Antibody Fv designs against photosystem reaction center subunit H

The starting design is an antibody Fv directed at photosystem reaction center subunit H from Bradyrhizobium, possibly just one domain of it.

Target: MPSAKRRGAKILQEYAAAQSELIGKTVVLTDGKAGTVENVWLDELHGLRISIEGHDGRWPVSTIKLVGN

Starting design: VH: QVQLQESGPGLVEPSGTLSLTCAVSGGSMRPNALYTWVRQTPGTGLEWIGEIKLDGSSNYNPSLKSRVTISVDKSKNQFSLKLSSVIAADTAAYYCARRMPNNTFFAYWGQGTLVTVSS VL: DIQMTQSPSSLSASVGDRVSITCRASQNIDIYLNWYQQKPGKAPKLLINAAGYLMSGVPSRVSGSGSGTDFTLTISSLQSEDFATYYCQQNSESSATFGQGTKVEIK

Folding the sequences together gives this model.
Amino acid sequence: MPSAKRRGAKILQEYAAAQSELIGKTVVLTDGKAGTVENVWLDELHGLRISIEGHDGRWPVSTIKLVGN
Amino acid sequence: QVQLQESGPGLVEPSGTLSLTCAVSGGSMRPNALYTWVRQTPGTGLEWIGEIKLDGSSNYNPSLKSRVTISVDKSKNQFSLKLSSVIAADTAAYYCARRMPNNTFFAYWGQGTLVTVSS
Amino acid sequence: DIQMTQSPSSLSASVGDRVSITCRASQNIDIYLNWYQQKPGKAPKLLINAAGYLMSGVPSRVSGSGSGTDFTLTISSLQSEDFATYYCQQNSESSATFGQGTKVEIK
């Protein structure tokens, strides 16, 4: 198994990359919900999730169907 | 689209109180967001003043903490800055901005407003 | 209280030049260092999140590197739109501190 330090660095890289790629972008989710990504969250139990401006809740990044401007 | 806009008097007398409001539009203020004031002079560059969440919890730049109060009014979708006992060195462009917690960045900025401390 | 020291305070360069700007934190901030570009009369624009992660729309000639206390912003082939002032900025839950800025001017 990778060392805890190497695993932690990889997790931070994925999180930072998702923040840079998604925050401020318009997305459409698999349930049809659309909006501007407010933030990307790292949940220990659920992995990377997004919140959307004006909406309560956080959705897994895997539910993103389309990423727009 | 979330937008921020500063407003307030552009001129303040020495020893008076600088008072600015940031109006948030394009969406309601967010419970986890950090609503922030930053100022800038040619000599000092950008300087973080402090920030507040909707629950009223706030953090201030230690060098300004004794003179600064940041407040939030959720019903008006606004937050504000008061800086007391101003001096000439407080002359600056003042920006409002928003960042999210968990080591993020300022994604949204106001256009800035110049405040001059002068008699 | 985390202090950010940025160098140089200004530099002169020509289109096509490679330029580098450094930022040093007074204590370890892991990768939590951002880079902003600011043009006169405008709000700062975020270029790089978390030391090296480019924001959407930022050209690939811009790059960032570093971790811990020492960070570098590099523009590999300077273009006319890159003449601006650049700021580094640390993030934490309790504060956000900027470097003093680097003005990049046309030679």

Numbering is sequential along each chain. The light chain lies along a target helix, with framework N49 and CDR-L2 Y53 and M55 meeting S20. The heavy chain covers the neighboring strands and loops, where R30 pairs with target E38, R98 pairs with target E53, and N32, M100, P101 and N102 pack against target W41. All structures and binding outcomes here are computed, not measured.

1. Our calculations indicate that heavy-chain R30→Y/N32→V strongly disfavors complex formation. In CDR-H1, R30 forms a salt bridge with target E38 and hydrogen-bonds to the H55 backbone, while N32 rests on target W41. The mutant cannot be placed reliably, perhaps because tyrosine lacks arginine's charge.

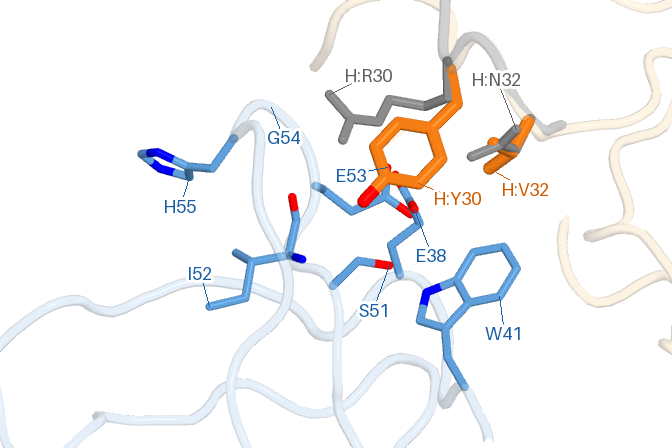
Heavy-chain R30→Y/N32→V overlaid on the starting pose near target E38, W41 and H55, with old side chains gray, new ones orange and target residues blue. Here and below, any dashes link polar atoms that lie close in one sampled model; the description keeps to bonds found in a majority of the models.

2. According to the prediction, heavy-chain N103→T with light-chain M55→F makes the binder better at holding the target. T103 grazes target Q19 and N39, where asparagine has no steady contact. F55 covers target S20 as methionine does, and light-chain S56 gains a backbone hydrogen bond to S20 and packing on K25. The rigid ring may help seat CDR-L2, though either swap could contribute. This mutant becomes the current lead.

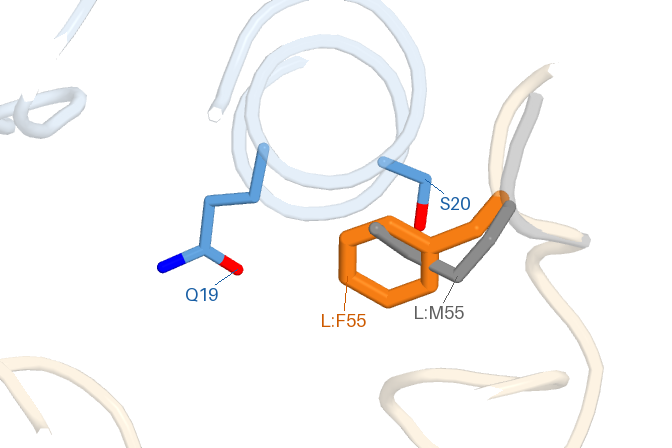
Light-chain M55→F beside target Q19 and S20.

3. Introducing heavy-chain N102→F with light-chain N49→S/Y53→S is expected to lower binding sharply. N102 hydrogen-bonds to target Y15, N39 and the V40 backbone, which a phenyl ring cannot do. Serines probably fall short of N49's bonds to the target helix and Y53's packing on Q13, A16 and A17. No dependable pose emerges.

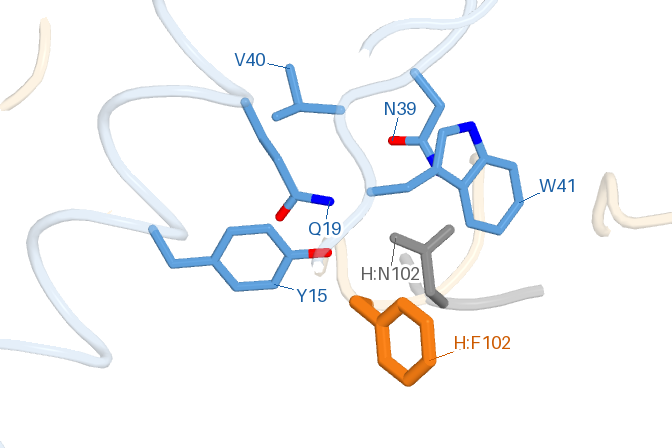
Heavy-chain N102→F among target Y15, N39, V40 and W41.

4. For predicted binding, heavy-chain N102→Y with light-chain N49→R/F55→N is very harmful. Bulky residues replace compact hydrogen-bonding amides at 102 and 49, and the ring over target S20 disappears. Crowding is plausible, but the mutant's placement is too uncertain to tell.

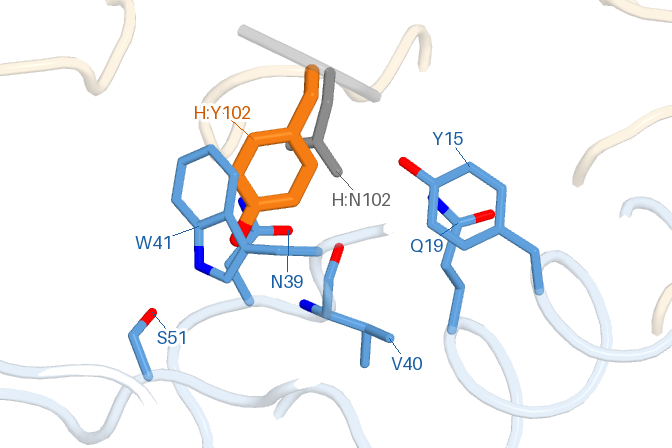
Heavy-chain N102→Y overlaid on the lead's pose near target Y15, N39 and W41.

5. Modelled binding after heavy-chain F105→I with light-chain Y32→D/F55→L deteriorates greatly. In the current lead, F105 packs against target Q19 and I23, F55 covers S20, and Y32 brushes L12. Replacing these rings with smaller groups may leave too little packing, and no convincing complex forms.

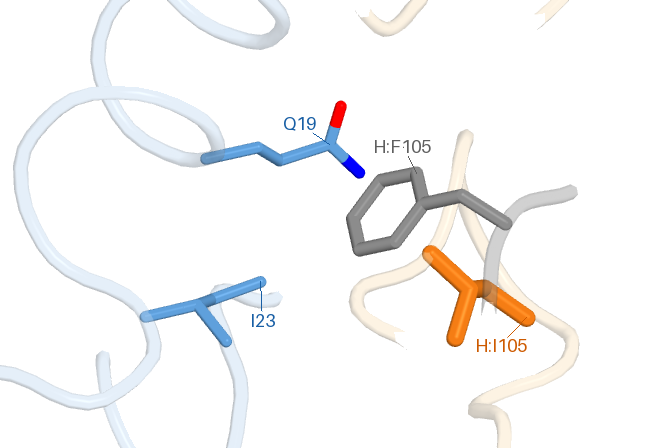
Heavy-chain F105→I overlaid on the lead's pose near target Q19 and I23.

6. The calculations indicate that heavy-chain R98→W with light-chain L54→N/S56→T strongly disfavors the complex. Tryptophan cannot reproduce R98's salt bridge to target E53, a likely cost. L54 only skims target S20, and S56 bonds to S20 and K25. With the pose unresolved, their replacements are hard to judge.

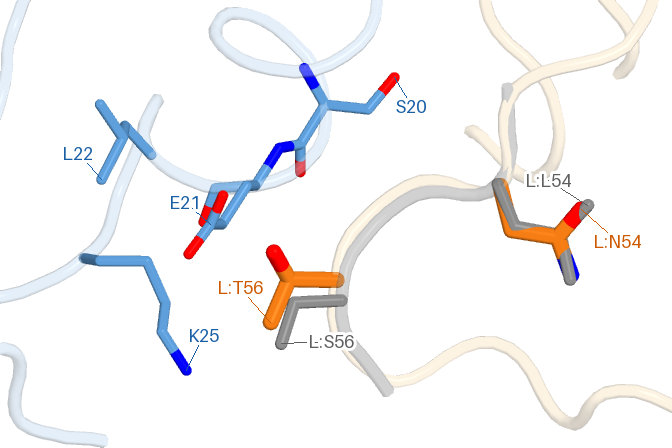
Light-chain S56→T/L54→N overlaid on the lead's pose near target S20, E21 and K25.

7. According to the prediction, light-chain I31→F/S56→T/E93→G gives the binder a better hold. In CDR-L1, F31 reaches target L12 and Q13, adding packing that isoleucine lacks. T56 stays against target K25 but trades serine's hydrogen bonds for one to the E21 backbone. Position 93 has no steady contact either way. Heavy-chain N102 gives up its bonds to target N39 and V40, packing on Y15 and bonding to Q19 through its backbone. The new ring is a plausible source of the gain, though untested alone. This mutant becomes the current lead, retaining the earlier T103 and F55.

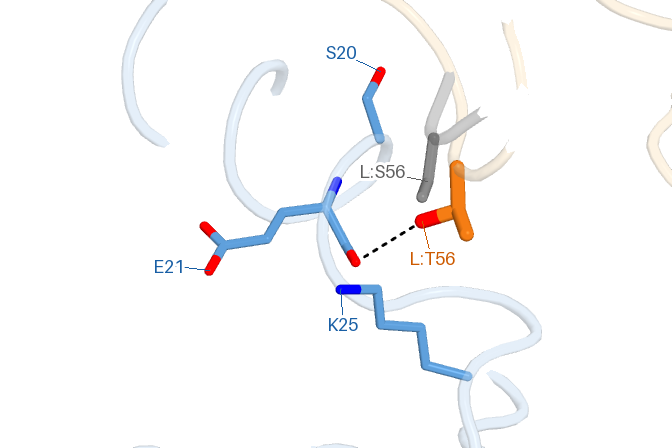
Light-chain S56→T beside target S20, E21 and K25.

8. Introducing heavy-chain N102→R with light-chain Y32→L/T56→S is predicted to lower binding substantially. R102 loses asparagine's hold on target Y15 and Q19, perhaps being too long for the site. L32 no longer brushes target L12, and light-chain F31 slips off Q13. S56 recovers its bonds to target S20 and K25, apparently without compensating.

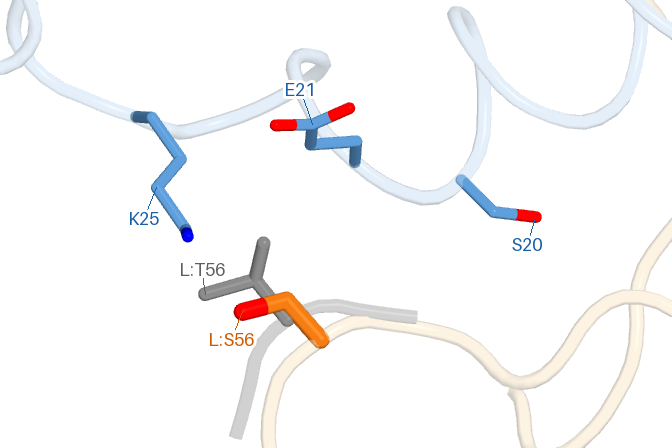
Light-chain T56→S beside target S20, E21 and K25.

9. For computed binding, light-chain F31→L/N49→G is highly damaging. Leucine offers target L12 and Q13 less surface, and glycine has no side chain to bond with Q19, S20 or the A16 backbone. Both swaps probably loosen the grip on the helix, and the mutant finds no credible position.

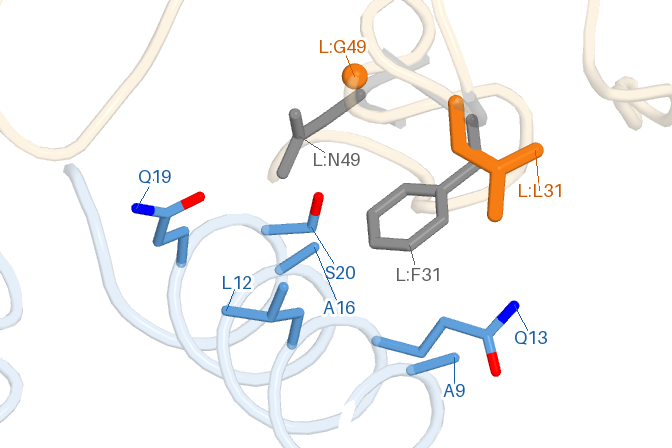
Light-chain F31→L/N49→G overlaid on the lead's pose near target L12, Q13, A16 and S20.

10. Predicted binding after heavy-chain R98→G/M100→W/N102→F falls steeply. These CDR-H3 swaps remove the charge facing target E53 and put large rings where flexible methionine fits against E38 and N39 and asparagine against Y15. No trustworthy pose shows which matters most.

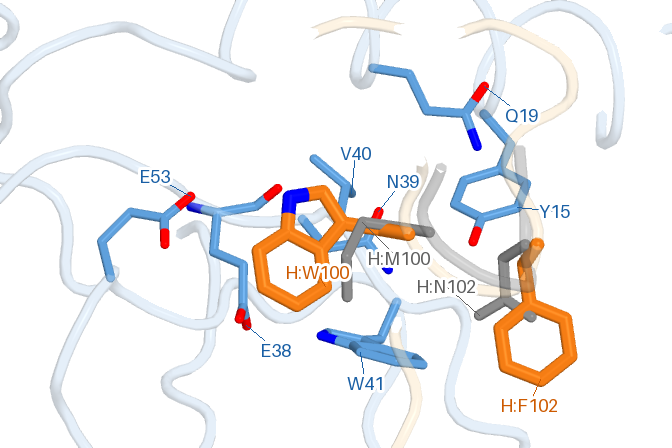
Heavy-chain M100→W/N102→F overlaid on the lead's pose near target Y15, E38 and N39.

11. Our calculations indicate that light-chain F31→Y/T56→S disfavors complex formation. Y31 keeps target L12 but loses Q13, so its hydroxyl may fit poorly. S56 again bonds to target S20 and K25 instead of E21. Light-chain N49 loses its bond to S20, and heavy-chain N102 returns to N39 and V40. The milder decline suggests that T56→S alone does not account for mutant 8.

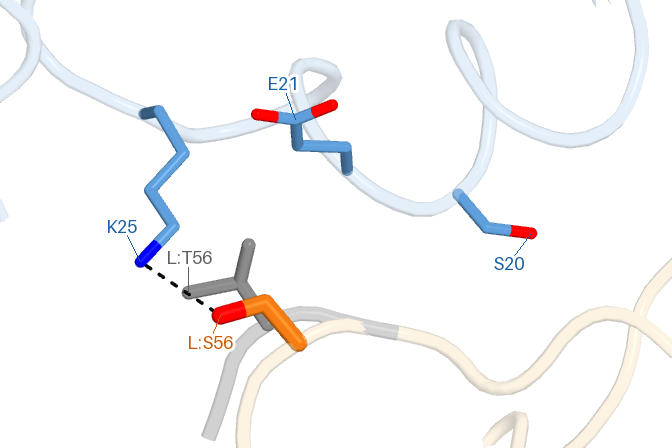
Light-chain T56→S with target S20, E21 and K25.

12. In the prediction, heavy-chain R30→P/P101→A makes the binder worse at holding the target. P30 still touches target E38 but forfeits the salt bridge and the H55 bond, while A101 loses proline's packing on W41. Light-chain contacts with target A16 and Q19 also drop away. Heavy-chain N102's renewed bonds to N39 and V40 seem insufficient compensation.

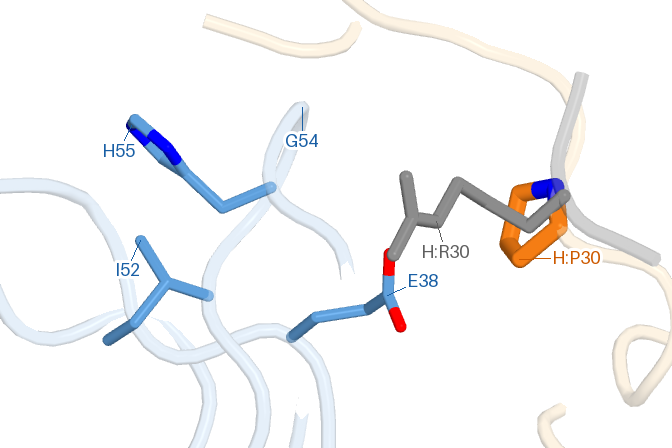
Heavy-chain R30→P near target E38 and H55.

13. Introducing heavy-chain Y108→W with light-chain F55→L/T56→P is expected to reduce binding severely. Y108 only grazes target G24, T36 and E53. Leucine removes the ring over target S20, and proline lacks threonine's hydrogen-bond donors for the E21 backbone. CDR-L2 may be unseated, although the pose is unreliable.

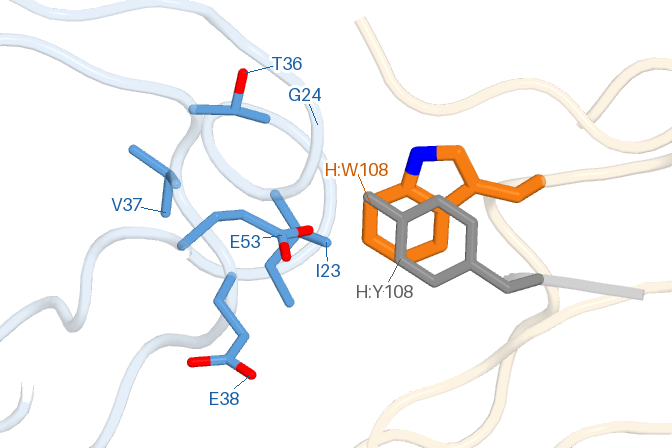
Heavy-chain Y108→W near target G24, T36 and E53.

14. For modelled binding, heavy-chain T103→S/F105→M with light-chain F55→I is very harmful. M105 still packs against target Q19 and I23, and I55 against S20. S103 loses faint contacts with I23 and N39, and light-chain N49 its bond to Q19. These modest changes do not explain so large a drop.

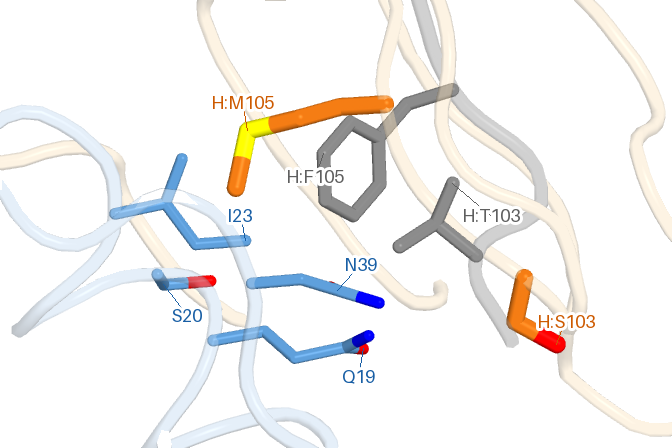
Heavy-chain F105→M/T103→S near target Q19, I23 and N39.

15. Computed binding after heavy-chain F105→L with light-chain L54→P deteriorates markedly. L105 only skims target Q19 and I23, where phenylalanine packs. P54 remains marginal at target S20 but may distort CDR-L2. Heavy-chain N102 loses its hold on Y15 and Q19, and light-chain F31 on Q13, suggesting wider loosening.

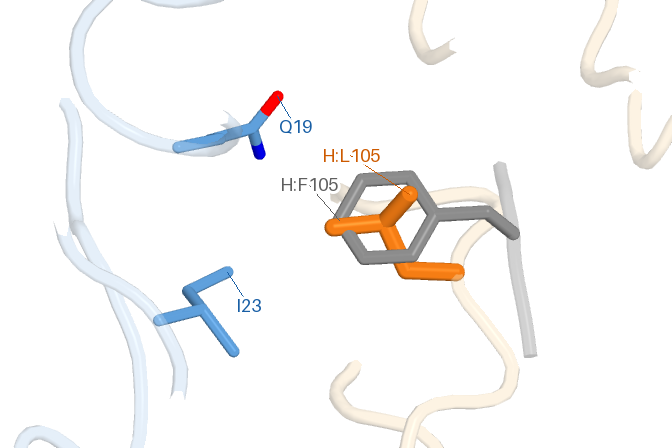
Heavy-chain F105→L beside target Q19 and I23.

16. The calculations indicate that heavy-chain R30→I/F105→Y with light-chain N49→S strongly disfavors the complex. The binder adopts a different pose: I30 meets target I23 instead of E38, and both Y105 and S49 move to target Q13. Losing the salt bridge and the amide's bonds may release the original orientation.

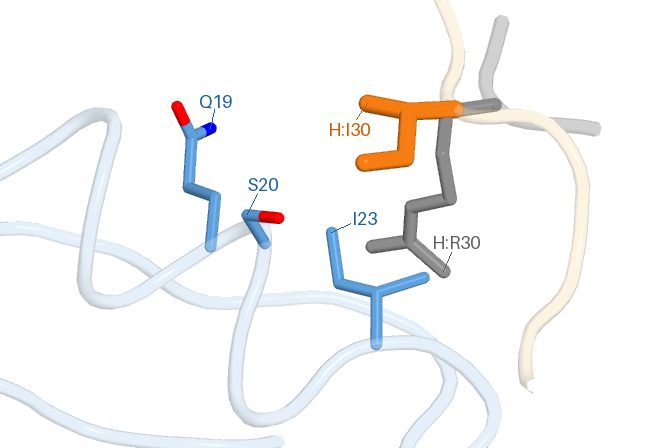
Heavy-chain R30→I near target Q19, S20 and I23, with the earlier binder overlaid on the new pose.

17. According to the prediction, heavy-chain R30→H with light-chain F31→T/F55→Q leaves the binder far worse at holding the target. Shorter, mostly neutral histidine probably pairs poorly with target E38, and polar residues replace the rings on L12, Q13 and S20. The model cannot settle on an arrangement.

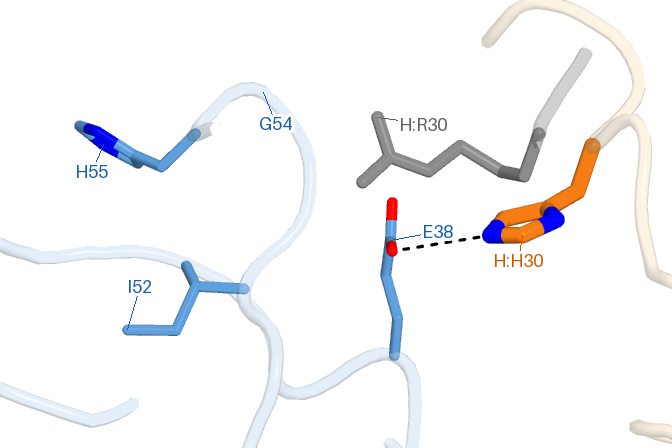
Heavy-chain R30→H near target E38 and H55.

Mutant 7 is the best design overall, carrying heavy-chain N103→T and light-chain I31→F/M55→F/S56→T/E93→G. Its predicted binding is far better than the starting design's, with moderate confidence in the interface.

Final design: VH: QVQLQESGPGLVEPSGTLSLTCAVSGGSMRPNALYTWVRQTPGTGLEWIGEIKLDGSSNYNPSLKSRVTISVDKSKNQFSLKLSSVIAADTAAYYCARRMPNTTFFAYWGQGTLVTVSS VL: DIQMTQSPSSLSASVGDRVSITCRASQNIDFYLNWYQQKPGKAPKLLINAAGYLFTGVPSRVSGSGSGTDFTLTISSLQSEDFATYYCQQNSGSSATFGQGTKVEIK

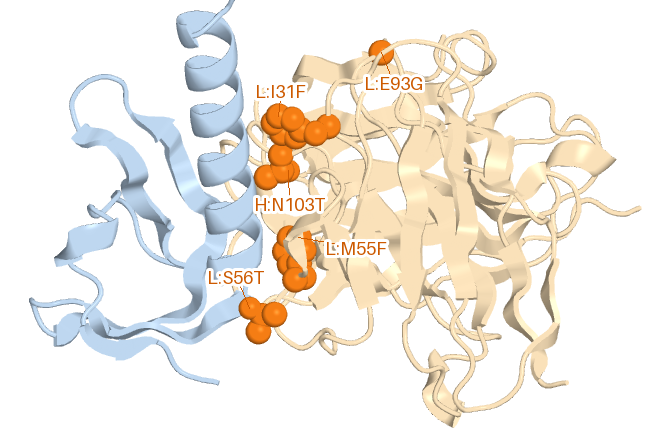
The final complex, with the target pale blue, the binder pale orange and side chains changed from the start as orange spheres.

Every mutant combines swaps, so individual preferences are inferred. Along the target helix, the predictions favor light-chain phenylalanine at 31 against L12 and Q13 and at 55 over S20, tyrosine at 53 for packing, asparagine at 49 for hydrogen bonds, and threonine at 56 beside E21 and K25. On the heavy chain, they favor arginines at 30 and 98 opposite target E38 and E53, methionine at 100 against E38 and N39, N32 and P101 against W41, compact asparagine at 102 by Y15, and phenylalanine at 105 against Q19 and I23. They argue against removing either positive charge, putting bulky residues at heavy-chain 102, resizing light-chain N49, or trading the phenylalanines for aliphatic or more polar side chains.